Q: A leucine sits among the charged and polar side chains of a helical stretch of the target, a putative carboxymuconolactone decarboxylase. How does this 94-residue minibinder meet that site?

Target sequence: MSIKKSAQNAHATLLEKTDPEALERINHFAFDEVQRDVDLPDRTKMLSTLAYLLGMQGIDEYKIMLPVALDNGVTPVEAKEVLYQSVDYLGLGRVFPFFKATNDVLLARGVELPLEGQATTTMEDRLEKGEETQIRLFGLQMKDFAKKGIINKWLVDNCFGDYYTRKGLSDNDREMITFCYLAAQGGCEPQLLSHAQANIKLGNDKDFLMKVIEQNVPFIGYPRSLNAVRIVNEADQKVNGKD

Starting binder: GALEKLKQQVRDVYEEFKGSDDAADIKEAYDDYKVRAAKAKTLEELLDAIFALISKYLKGMGKAGRKFLMAIVDVAKDAMKANGLLNSDYDNPP

A: The structures and outcomes here are model predictions, so experiments might show something different. That leucine, target Leu140, lies against binder Ile50 and Phe51 from helix 3 and Val73 from helix 4. Salt bridges flank this patch, and the binder's tail reaches target Tyr89 and His195. Each trial changes the best design so far, called the template.

Q: Were the binder to carry Phe51 to Val, how would it fare against the template?

A: Likely worse. Phe51 rests on target Arg136, Gly139 and Leu140, whereas the valine variant cannot be placed reliably. A short, branched side chain probably cannot cover the surface that the ring does. Phenylalanine stays.

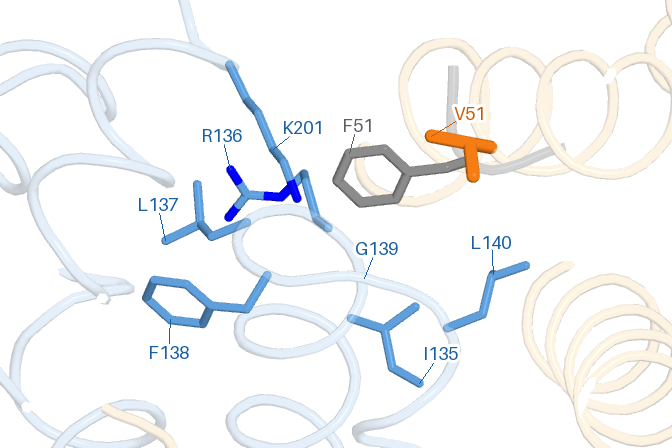
Phe51 to Val, with the old side chain gray, the new one orange, and target residues including Arg136, Gly139 and Leu140 blue. Throughout, dashed lines are the polar contacts of just the one model drawn; only those that persist from model to model count as bonds in the text.

Q: With Met70 to Trp, does it bind more or less avidly?

A: Far less avidly, by prediction. Met70, on helix 4, fits against target Glu132, Ile135 and Lys143. Tryptophan gives no dependable pose to inspect, but a rigid double ring may not fit where a flexible chain does.

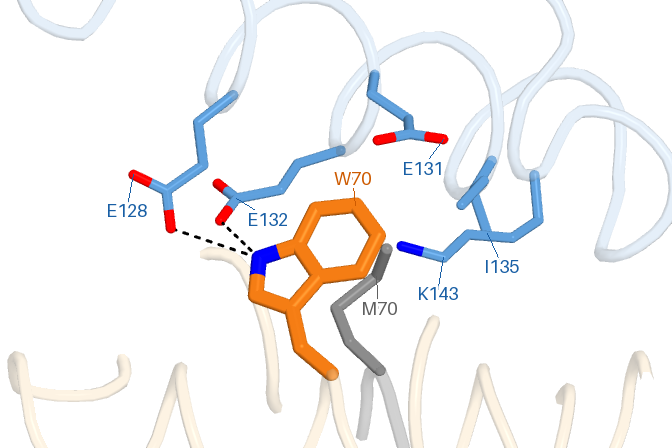
Met70 to Trp, near target Glu132, Ile135 and Lys143.

Q: Does Phe51 to Trp make this a better binder?

A: Yes, it is predicted to. Tryptophan keeps the contacts with target Arg136, Gly139 and Leu140, adds Phe138 and Lys201, and hydrogen-bonds to the backbone of Ile135 and Arg136. Binder Met80 also meets target Gln141. The broader ring and its NH donor, which phenylalanine lacks, plausibly explain the gain. Trp51 enters the template.

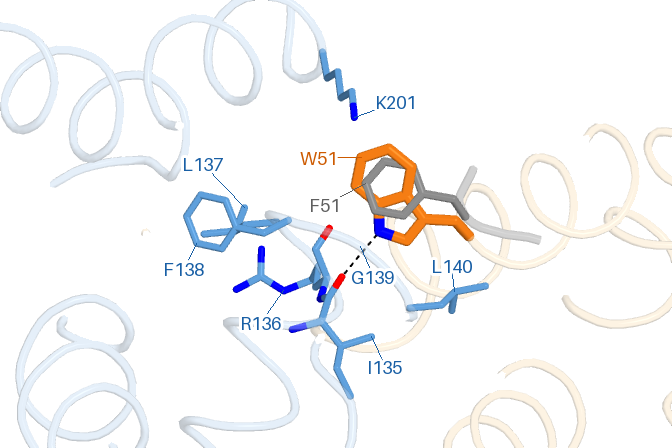
Phe51 to Trp, among target Ile135, Arg136, Leu140 and Lys201.

Q: How would Arg66 to Met together with Pro94 to Phe fare?

A: Likely worse than the template. On helix 4, methionine still touches target Glu132 but gives up arginine's salt bridge to it. At the tail's tip, phenylalanine keeps the backbone hydrogen bonds to target Tyr89 and His195 and adds Met142, Phe160 and Ser194 as neighbours. Elsewhere, binder Lys59 loses its bridge to target Asp171, while binder Asp91 gains one to target Lys148. Neither change can be blamed alone, and both are dropped.

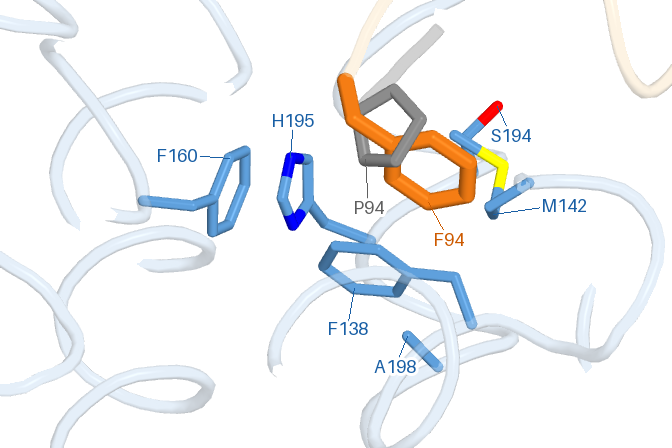
Pro94 to Phe, near target Phe138, Met142, Phe160 and His195.

Q: Does the Lys77 to His variant bind less or more avidly?

A: More avidly, in the model. On helix 4, lysine touches target Lys143 and hydrogen-bonds to its backbone; histidine lies against both Gln141 and Lys143. Binder Met80 gains target Leu140, though binder Met70 slips off Lys143. A mostly neutral ring may suit a positive neighbour better than another lysine does. His77 is carried forward.

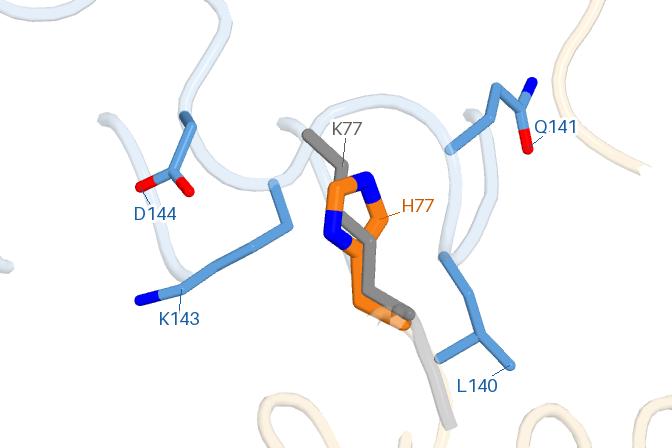
Lys77 to His, beside target Gln141 and Lys143.

Q: Does Val73 to Ile improve the binder?

A: No, it is predicted to make a worse one. Both side chains touch target Ile135, Leu140 and Lys143, so the local contacts do not explain the drop. There may be little room for an extra carbon.

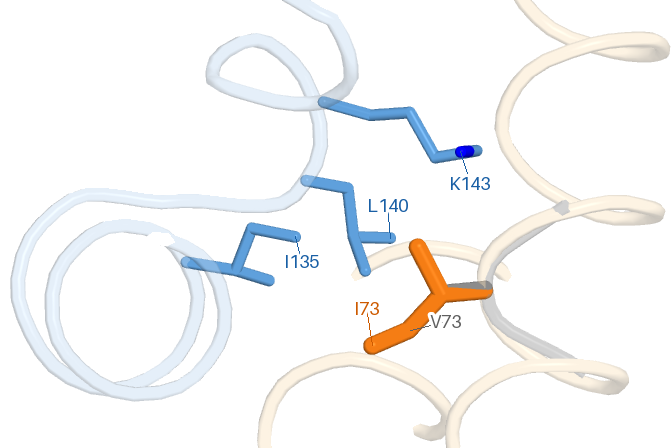
Val73 to Ile, facing target Ile135, Leu140 and Lys143.

Q: Were it to carry Ile50 to Val, how would it compare?

A: Likely on par with the template. Either residue reaches target Leu140 from helix 3, suggesting that a slightly smaller hydrophobic group suffices here. The template keeps isoleucine.

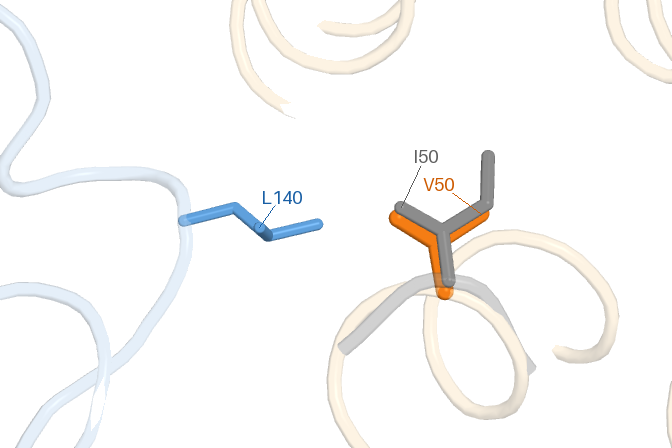
Ile50 to Val, next to target Leu140.

Q: Is binding more or less avid with Glu44 to Lys?

A: Equally avid, as computed. Neither residue makes lasting contact with the target from this part of helix 3, which is probably why reversing the charge matters little. Glutamate remains.

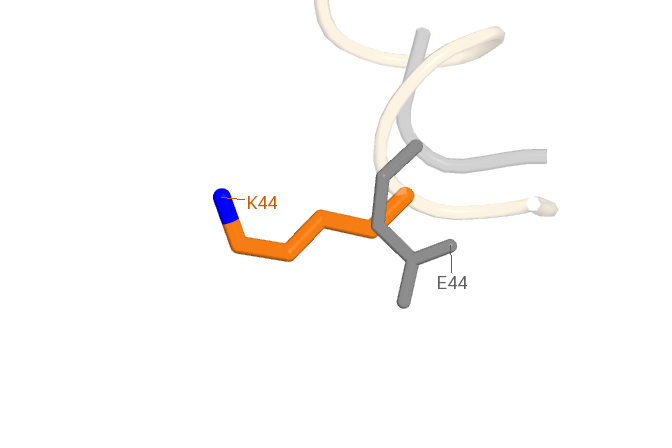
Glu44 to Lys, with no target residue close enough to draw.

Q: Do Lys59 to Trp and Asn92 to His together make a better binder?

A: No, a far worse one is predicted. On helix 3, tryptophan still leans on target Arg136 but cannot form lysine's salt bridge with Asp171. In the tail, histidine stays against target Pro190, but the backbone hydrogen bond to Ser194 disappears. Binder Leu58 also loses target Arg136. Either lost polar link could matter, and the pair does not reveal which.

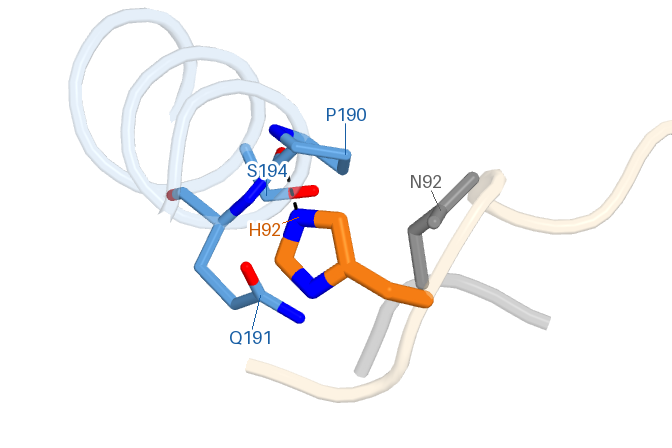
Asn92 to His, near target Pro190, Gln191 and Ser194.

Q: How would the binder fare with Val73 to Lys?

A: Likely far worse than the template. Valine nestles against target Ile135, Leu140 and Lys143, and the lysine variant has no trustworthy placement. Pushing a long, positive side chain between hydrophobic groups and another lysine would presumably be costly.

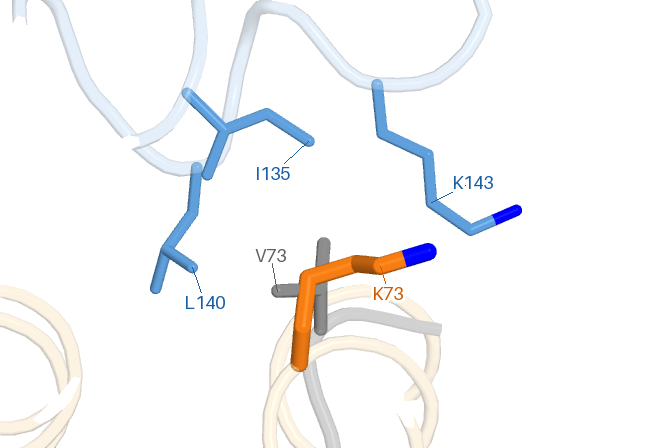
Val73 to Lys, with target Ile135, Leu140 and Lys143.

Q: Does the Leu47 to Tyr variant hold the target more or less avidly?

A: Less avidly, the prediction says. Leucine, on helix 3, only grazes target Leu140; tyrosine presses on it and hydrogen-bonds to the backbone of Gln141. However, binder Met80 loses target Leu140, and binder Pro93 loses target Leu155. The larger ring may win its contacts at the expense of others.

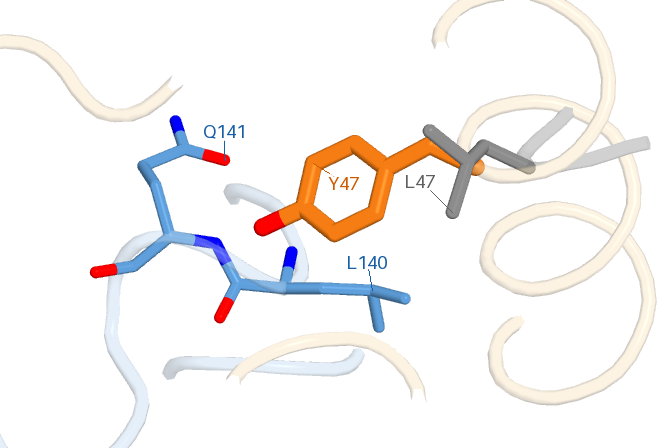
Leu47 to Tyr, beside target Leu140 and Gln141.

Q: Does Pro94 to Ser make it a better binder?

A: No, it is expected to be about the same. Proline touches target Phe138, Phe160 and His195, while serine touches Leu155 and Phe160. Both hydrogen-bond through their backbone to target Tyr89 and His195, which may matter more than the proline ring. The template is unchanged.

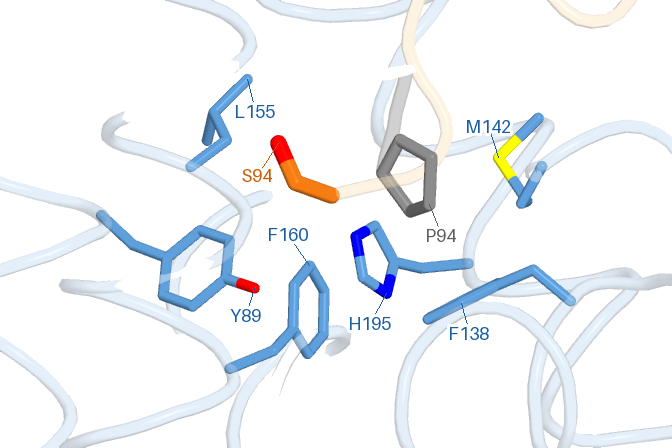
Pro94 to Ser, among target Tyr89, Leu155, Phe160 and His195.

Q: Were the binder to carry Asp74 to Leu, how would it do?

A: Likely level with the template. Aspartate, on helix 4, forms a salt bridge with target Lys143, which leucine merely brushes. The bridge seems to add little, perhaps because water competes for both charges. Aspartate stays.

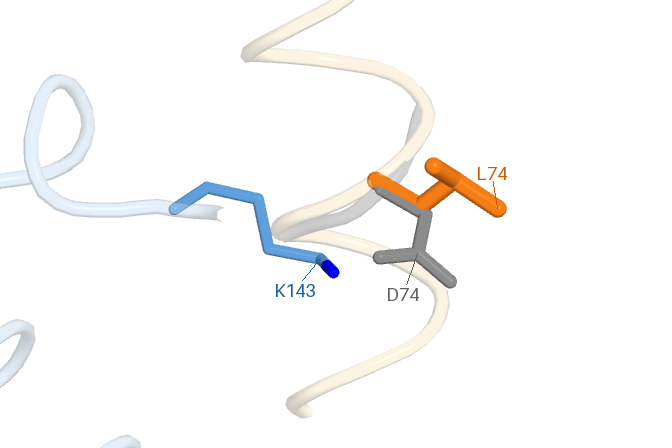
Asp74 to Leu, next to target Lys143.

Q: With Leu53 to Val and Tyr90 to Asp, is binding less or more avid?

A: More avid, by prediction. Position 53, in helix 3, has no persistent target contact before or after. In the tail, tyrosine lies against target Gln141, Met142 and Lys148, whereas aspartate has no steady partner. These contacts do not explain the gain, and neither change can take the credit alone. Both join the template.

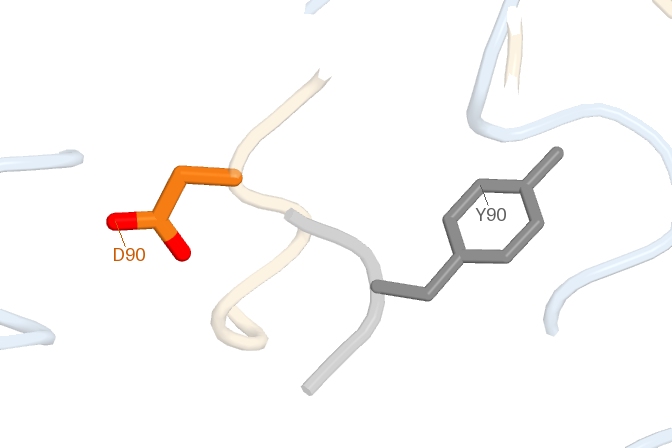
Tyr90 to Asp, with the old binder laid onto the new pose and no target residue close enough to draw.

Q: Does Arg66 to Ala give a better binder?

A: No, the model finds little difference. Arginine bridges to target Glu132 but also sits near the positive Lys129; alanine scarcely reaches Glu132. Losing an attraction and a repulsion together may roughly cancel out. Arginine is retained.

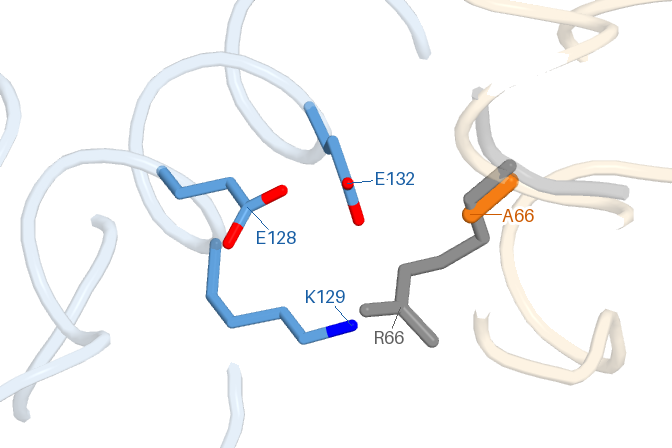
Arg66 to Ala, near target Glu128, Lys129 and Glu132.

Q: Which design is best overall?

A: The one combining Phe51 to Trp, Leu53 to Val, Lys77 to His and Tyr90 to Asp. It is predicted to bind far better than the start, with a confidently modelled interface.

Its sequence: GALEKLKQQVRDVYEEFKGSDDAADIKEAYDDYKVRAAKAKTLEELLDAIWAVISKYLKGMGKAGRKFLMAIVDVAHDAMKANGLLNSDDDNPP

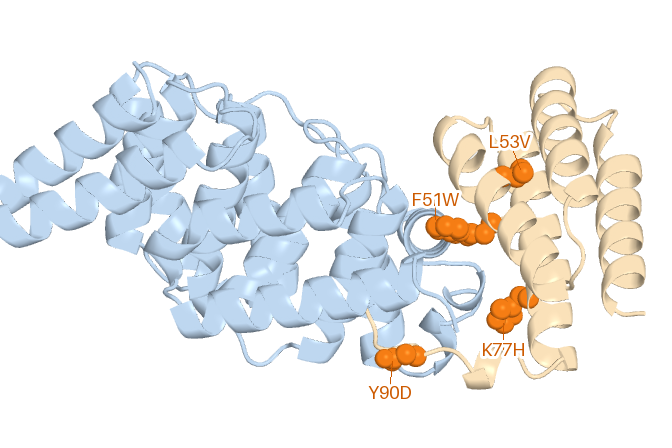
The whole final complex, with the target pale blue, the binder pale orange, and side chains that differ from the start as orange spheres.

Q: What does this target want from a binder?

A: The predictions favor a closely fitted hydrophobic surface around target Ile135 and Leu140. On the binder, that means tryptophan at 51, offering a broad ring and a hydrogen bond to the target's backbone, with flexible methionine at 70 and compact valine at 73. Histidine is preferred to lysine at 77, and either isoleucine or valine serves at 50. Val53 and Asp90 are supported only as a pair.

The favored design also keeps binder Lys59 bridged to target Asp171 and the tail's backbone bonded to target Tyr89 and His195, though no trial isolates those links. The salt bridges from binder Arg66 and Asp74 each appear dispensable.

The predictions argue against shrinking binder position 51 to valine, putting large rings at 47 or 70, and adding bulk or especially positive charge at 73. They also disfavor Trp59 with His92, and Met66 with Phe94. Extra contacts at a changed residue do not by themselves mean better predicted binding.